# Designing a nanobody against a bacterial nuclear transport factor 2 family protein

The target, a bacterial protein of the nuclear transport factor 2 family, or possibly one domain of it: MPQHNPREASQQLLDWNRRHLTAHGPLDEAAIAEVFASQFTVKANGRLHPANHRNYLEFLENFRRDIRQIDYDIHETVAEGDNAVLAITAHVTRLNADVDRFEAMLMLSFDQEGLVTLWHEVYVRS

The starting nanobody: QVQLQESGGGLVQAGGSLRLSCAASGSLDEFDIVGWYRQAPGKQREFVAISRGGSTNYAGSVKGRFTISRDNAKNTVYLQMNSLEPEDTAVYYCNVMTISDNYWGQGTQVTVSA

A model of the two together, with the target as the first chain:
């Protein structure tokens, strides 16, 4: 499948999250550049954050500190143009073995090279 | 711009306790992560504790002794430090962040005597 297919790019992004958003996973700006455009936007529960590889790295280093593992169940994917919307359940296993569960609607937009330009999520802890 | 002001540092004997406060000039609800870091003389700044979304995480060296908490009505984050050891001696910094914003306080000195 082409790299710029929004469905495949979305699965590659979730795979990227599984590899890099754990406390002991490798993470640097080069890893972020594999899947994110040099400038992109994160919208989370109504708040908008302009991002680049550097500020996203700084944020993710703290975000991932207690994450042992992330698992995704993708219930539905709807794609049109350069966009995909995923209905997902995320299970986040912490270093202390607690598991946090999130239900999310995640919209992703991609540029012509298949890199993320928008990460728009609405989620609840469940 | 949010300003952060730490307080509550000082000199304490080993085994003692201190409570650090960090007052923010704006709403703490606008930030995804709040936390405490420290820097001992001659060392790099290191992670102590963070709070996000009702979850907390601690450096291994302080787990069980330190507790991060917040009072949203007062826009203040706290670090309760119990069973202090000389190795906890450092300047302690408050930090708040989102993906796009990252603010630090000026720090407060904690000195733990043997």

The site combined a target helix carrying Phe59, Asn62, Phe63 and Arg65 with strands carrying Val42, Arg47 and His49. The nanobody's CDR1 lay against Arg47 and the helix, CDR2 around the helix's end, and CDR3 against His49 and its hydrophobic neighbours. Residues are numbered sequentially along each chain, not by an antibody scheme.

All structures and binding effects were computed, not measured. Each design was made from the best one so far, the incumbent, and compared with it.

## The helical face and the His49 strand

Following two changes to the nanobody, tryptophan in place of Ile33 and glutamine in place of Met97, predicted binding was greatly reduced. Trp33 met the same target residues as isoleucine, Phe59, Asn62 and Phe63, and Gln97 added a hydrogen bond to Asn62. Despite new CDR2 contacts, however, the binder's Asp32, Tyr37 and Ile50 all lost contacts with the helix. The bulky ring may have disturbed the fit, though neither change was tested alone.

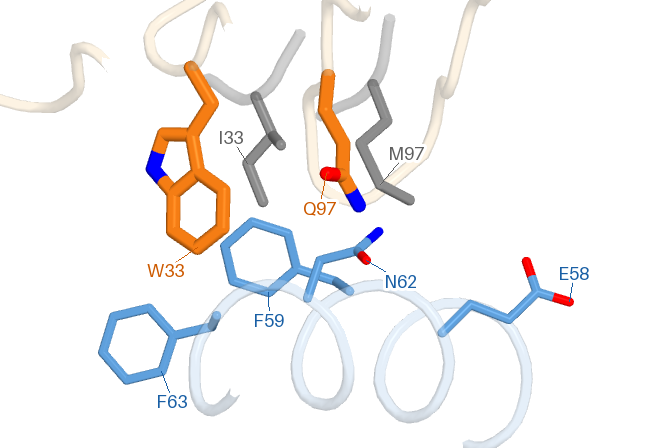
Tryptophan in place of Ile33 and glutamine in place of Met97 near target Phe59, Asn62 and Phe63, with old side chains gray, new ones orange and target residues blue. Here and below, any dashes link polar atoms that lie close in one sampled model; the discussion ignores those that don't recur across predictions.

There was reason to expect that proline in place of Ile99 would weaken binding. Both residues sat in a largely hydrophobic pocket formed by the target's Val42, His49, Tyr56 and Phe59, so the contacts did not explain the loss. Proline is shorter and constrains the backbone, and perhaps filled the pocket less well.

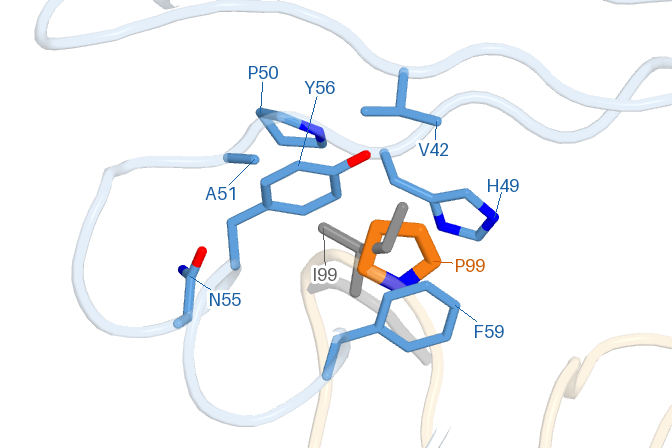
Proline in place of Ile99, with target Val42, His49, Tyr56 and Phe59.

With tyrosine in place of Asn57 and alanine in place of Ser100, modelled binding came out about equal to the incumbent's. Tyr57 stayed against the target's Arg65 and Asp66 and also reached Leu95, while Ala100 gave up serine's hydrogen bond to His49. The effects may have cancelled, or both been small. Neither change was kept.

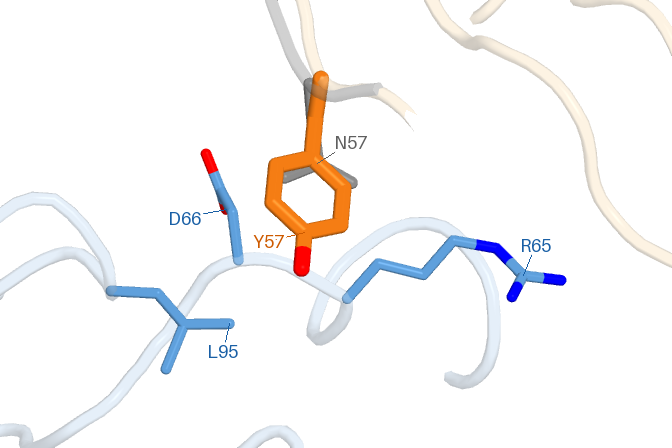
Tyrosine in place of Asn57, with target Arg65, Asp66 and Leu95.

Following the introduction of isoleucine in place of Glu30 and valine in place of Ile33, predicted binding fell sharply. The complex could not be modelled reliably, leaving no new contacts to interpret. Glu30 had bonded through its backbone to the target's Arg47, and Ile33 had rested on the helix.

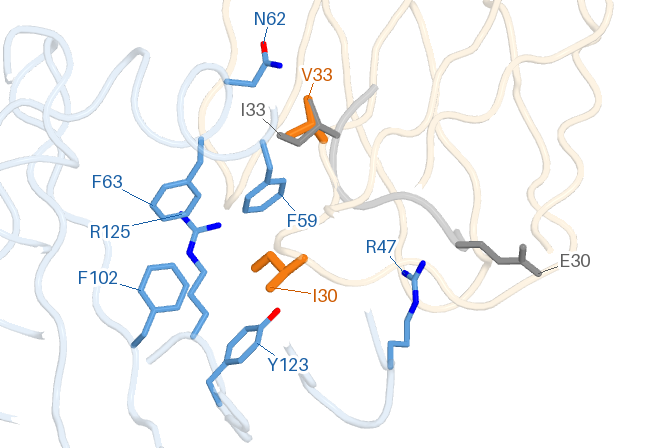
Isoleucine in place of Glu30 and valine in place of Ile33, with target Arg47, Phe59, Asn62 and Phe63.

Isoleucine in place of Thr98, together with threonine in place of Ile99, was expected to make binding far weaker. Again the nanobody's placement was uncertain. The pair removed a hydroxyl beside the target's His49 and put one at the position that had filled the hydrophobic pocket; either could have been costly.

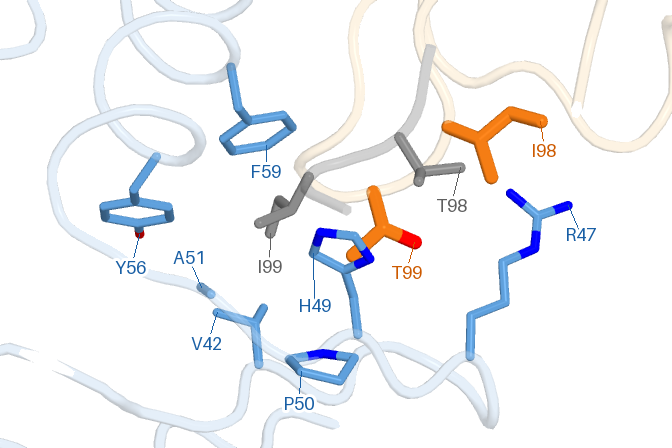
Isoleucine in place of Thr98 and threonine in place of Ile99, with target Val42, His49, Tyr56 and Phe59.

## CDR2 and the edges of the site

With tyrosine in place of the binder's Ser55, computed binding came out stronger than for the incumbent. Serine had only grazed the target's Asp66. Tyrosine lay against Arg94 and Asp100 and hydrogen-bonded to Asp100 and Arg125, suggesting that a long aromatic side chain with a polar tip suited this charged patch. The binder's Gly53 lost its backbone bond to Arg125, while Met97 and Asn102 gained contacts with the target's Glu58. This design became the incumbent.

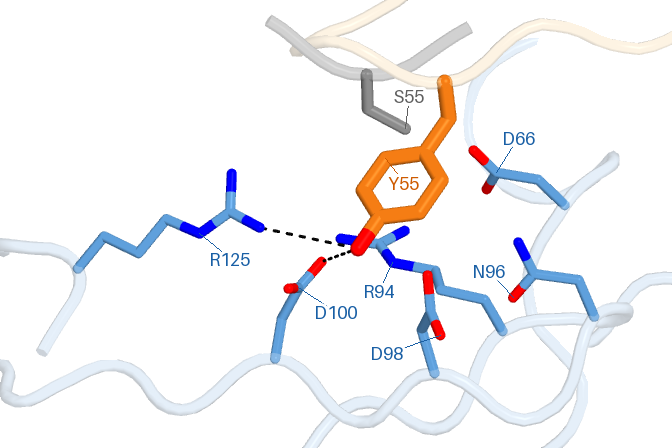
Tyrosine in place of Ser55, with target Asp66, Arg94, Asp100 and Arg125.

Following the use of proline in place of Ile99 on this background, predicted binding was reduced. The pocket contacts persisted, as before, and gave no explanation.

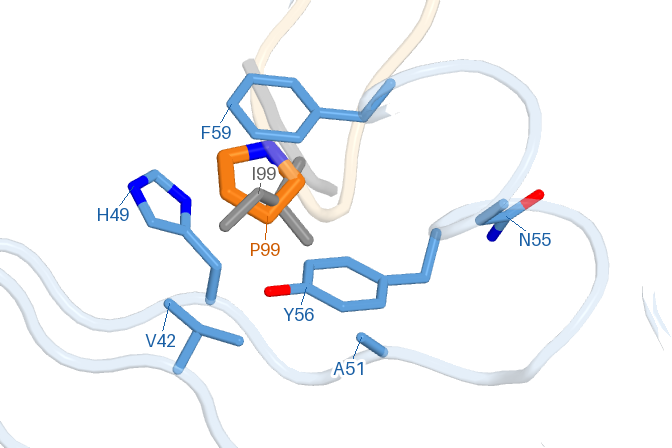
Proline in place of Ile99, beside target Val42, His49, Tyr56 and Phe59.

There was reason to expect weaker binding from serine in place of Asp29 combined with lysine in place of Tyr55. Position 29 lost only a marginal contact with the target's Arg47. Lys55 formed a salt bridge with the target's Asp100, but brought positive charge close to Arg94 and Arg125 and gave up the ring's packing. The binder's Asn57 also lost a hydrogen bond to the backbone of Arg65. Repulsion plausibly offset the salt bridge, although lysine was not tested alone.

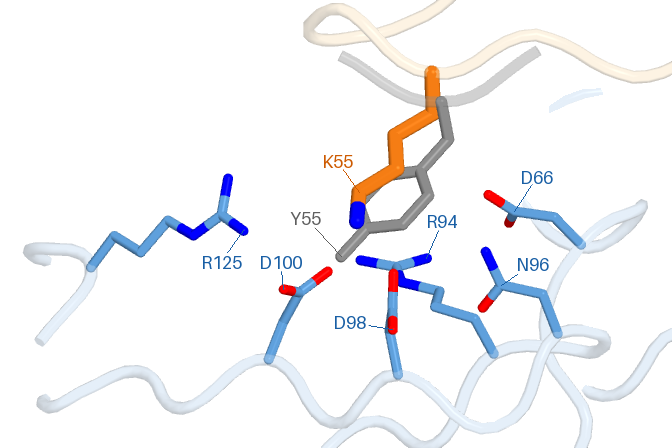
Lysine in place of Tyr55, with target Arg94, Asp100 and Arg125.

With aspartate in place of Glu30 and threonine in place of Asn57, predicted binding came out stronger than the incumbent's. Asp30 preserved the backbone bond to the target's Arg47. Thr57 still leaned on Arg65, without asparagine's hydrogen bond, and the binder's Ser100 lost contact with the target's Pro50. The contacts did not account for the gain, and neither change could be credited separately. Both joined Tyr55 in the new incumbent.

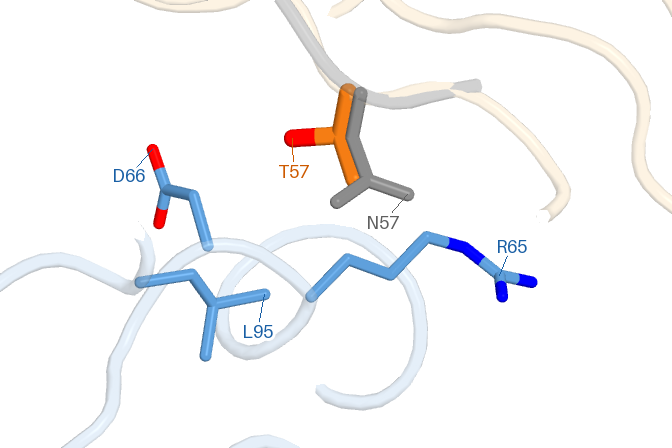
Threonine in place of Asn57, with target Arg65, Asp66 and Leu95.

## CDR3 and the Gly53 turn

Following the introduction of proline in place of Ile99 into this incumbent, modelled binding was reduced. The pocket partners were unchanged, and renewed contact between the binder's Ser100 and the target's Pro50 evidently did not compensate.

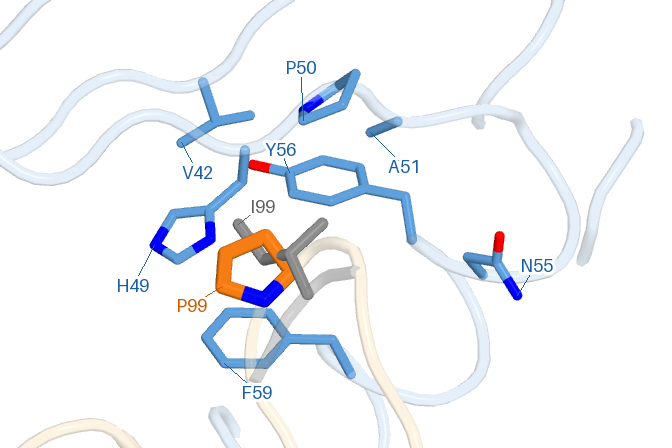
Proline in place of Ile99, with target Val42, His49, Pro50, Tyr56 and Phe59.

Asparagine in place of Thr98, alongside proline in place of Ile99, was expected to weaken binding. Asn98 remained against the target's His49. The binder's Ser100 traded its hydrogen bond to His49 for one to the Pro50 backbone, and Asp30 lost its bond to Arg47. The predicted loss resembled that from proline alone, so asparagine seemed to add little harm.

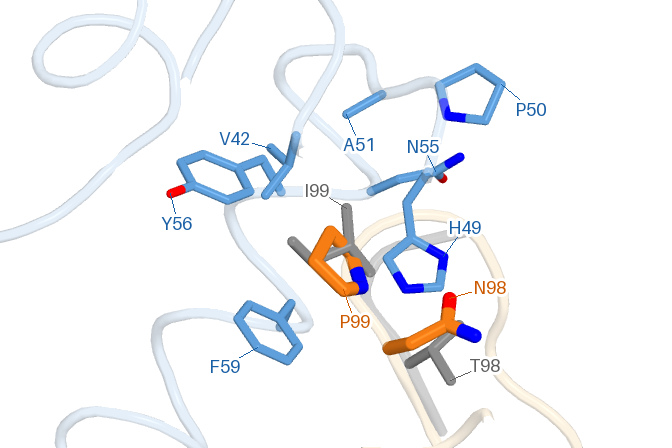
Asparagine in place of Thr98 and proline in place of Ile99, with target His49, Pro50, Tyr56 and Phe59.

With phenylalanine in place of Gly53 and leucine in place of Met97, computed binding came out far weaker than the incumbent's. Like glycine, Phe53 scarcely reached the target's Arg125. Methionine had stretched across Glu58, Phe59 and Asn62 of the helix, whereas the shorter, branched leucine touched only Phe59. Either change could have contributed.

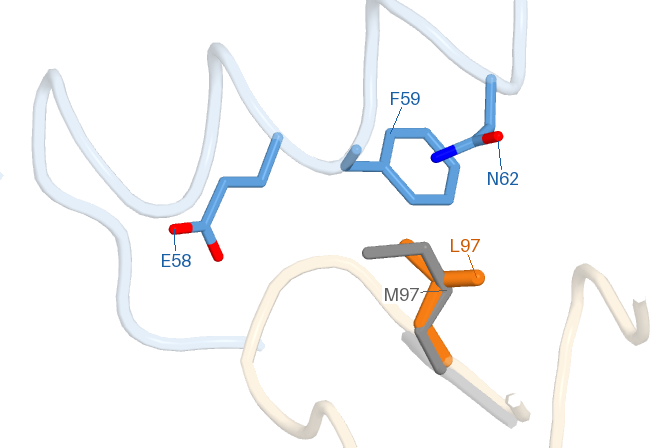
Leucine in place of Met97, with target Glu58, Phe59 and Asn62.

Following the pairing of phenylalanine in place of Gly53 with proline in place of Ile99, predicted binding was greatly reduced. Pro99 kept the pocket contacts, Thr57 gained a hydrogen bond to the target's Asp66, and Phe53 merely brushed Tyr123 and Arg125. Proline alone had cost less, which implicated Phe53. Glycine may have allowed a backbone shape that phenylalanine could not easily adopt.

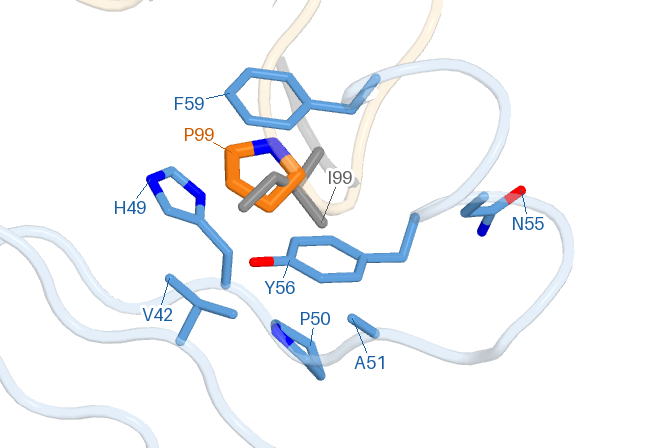
Proline in place of Ile99, among target Val42, His49, Tyr56 and Phe59.

There was reason to expect that proline in place of Ile99 with serine in place of Asn102 would make binding weaker. Ser102 hydrogen-bonded to the target's Glu58, which asparagine had hardly touched in the incumbent. This peripheral bond apparently could not make up for proline in the pocket.

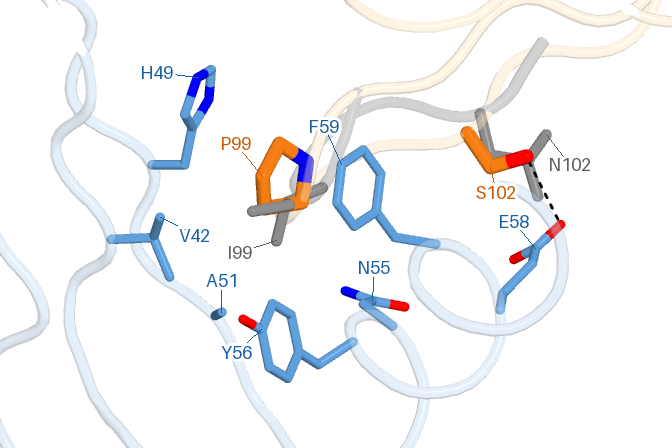
Proline in place of Ile99 and serine in place of Asn102, with target His49, Tyr56, Glu58 and Phe59.

With alanine in place of Thr98, predicted binding came out far weaker than the incumbent's. Threonine had packed against the target's His49; alanine made only glancing contact with it, Arg47 and Phe59. The binder's Ser100 also lost its hydrogen bond to His49. Since this was the only change, Thr98 appeared important, perhaps both covering the histidine and steadying CDR3.

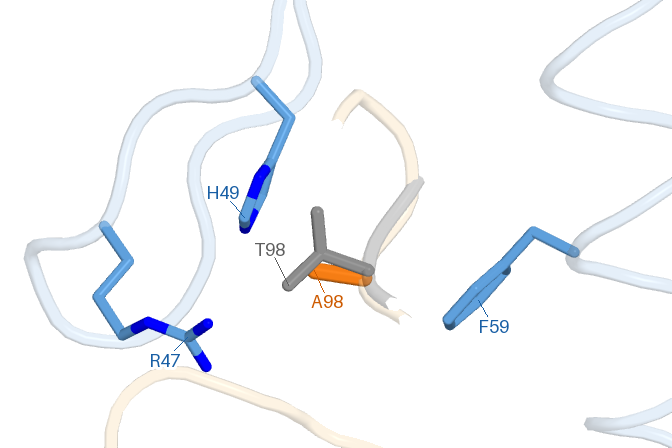
Alanine in place of Thr98, with target Arg47, His49 and Phe59.

## The two sides of target Phe63 and Phe59

Following the use of valine in place of Arg52, modelled binding was essentially unaltered. Valine still rested on the target's Phe63 but lost arginine's hydrogen bond to that residue's backbone and its salt bridge with Asp66. It also removed a positive charge near the target's Arg94, which may have balanced those losses. The incumbent retained Arg52.

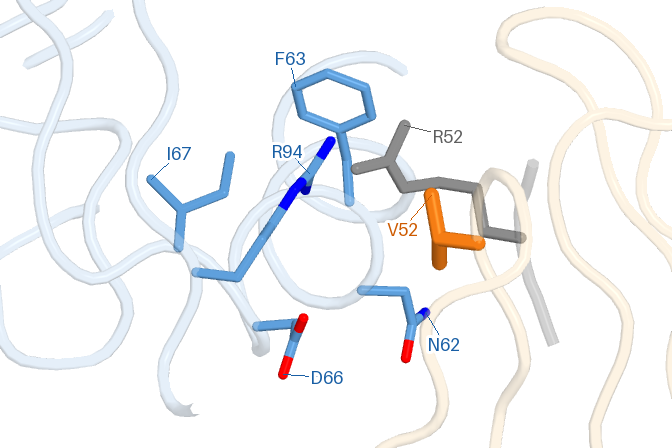
Valine in place of Arg52, with target Phe63, Asp66 and Arg94.

Tryptophan in place of Phe31, combined with leucine in place of Thr98, was expected to weaken binding greatly. Phe31 had barely reached the target's Arg47, whereas Trp31 packed against Val42, Ala44, Phe59, Glu121 and Tyr123. Leu98, however, left His49 and only skimmed Phe59. The binder's Asp29 gained a salt bridge with Arg47, while Asp30, Asp32 and Ile50 lost contacts. The new packing seemed to come at the expense of the established fit, though the two changes could not be separated.

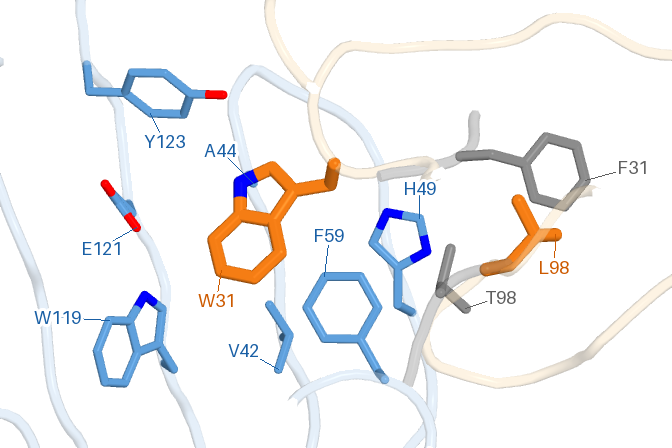
Tryptophan in place of Phe31 and leucine in place of Thr98, with the old binder laid onto the new pose near target Val42, His49, Phe59 and Tyr123.

## What the target wants

The best design carried aspartate in place of Glu30, tyrosine in place of Ser55 and threonine in place of Asn57. Its interface was modelled with confidence, and it was predicted to bind far more strongly than the starting nanobody.

Its sequence: QVQLQESGGGLVQAGGSLRLSCAASGSLDDFDIVGWYRQAPGKQREFVAISRGGYTTYAGSVKGRFTISRDNAKNTVYLQMNSLEPEDTAVYYCNVMTISDNYWGQGTQVTVSA

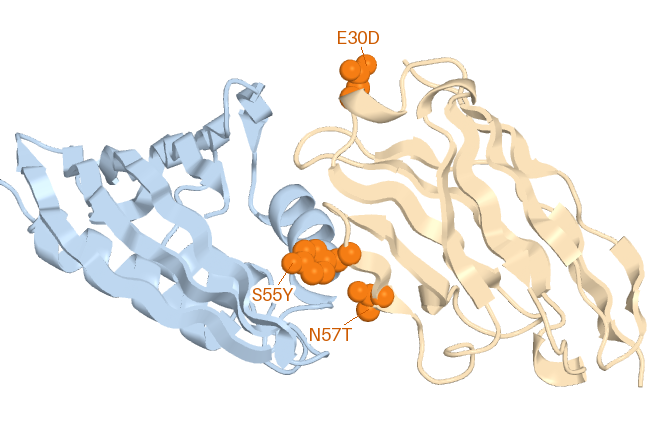
The final complex, with the target pale blue, the binder pale orange and side chains that differ from the start shown as orange spheres.

The predictions favored a hydrophobic core with polar edges. On the binder, that meant isoleucine at 99 for the pocket, threonine at 98 against the target's His49, and Ile33 and Met97 along the helix, although those last two were changed only in pairs. Tyrosine at 55, packing on the target's Arg94 and hydrogen-bonding to its Asp100, was the one improvement traced to a single change. The compact Asp30 and Thr57 were favored together, while position 52 tolerated a small hydrophobic residue.

The predictions argued against proline at 99, alanine at 98 and phenylalanine at 53. Less certainly, they disfavored larger hydrophobic residues at 98, resizing Ile33, and lysine at 55 beside the target's arginines. Extra contacts offered little when the core fit was disturbed.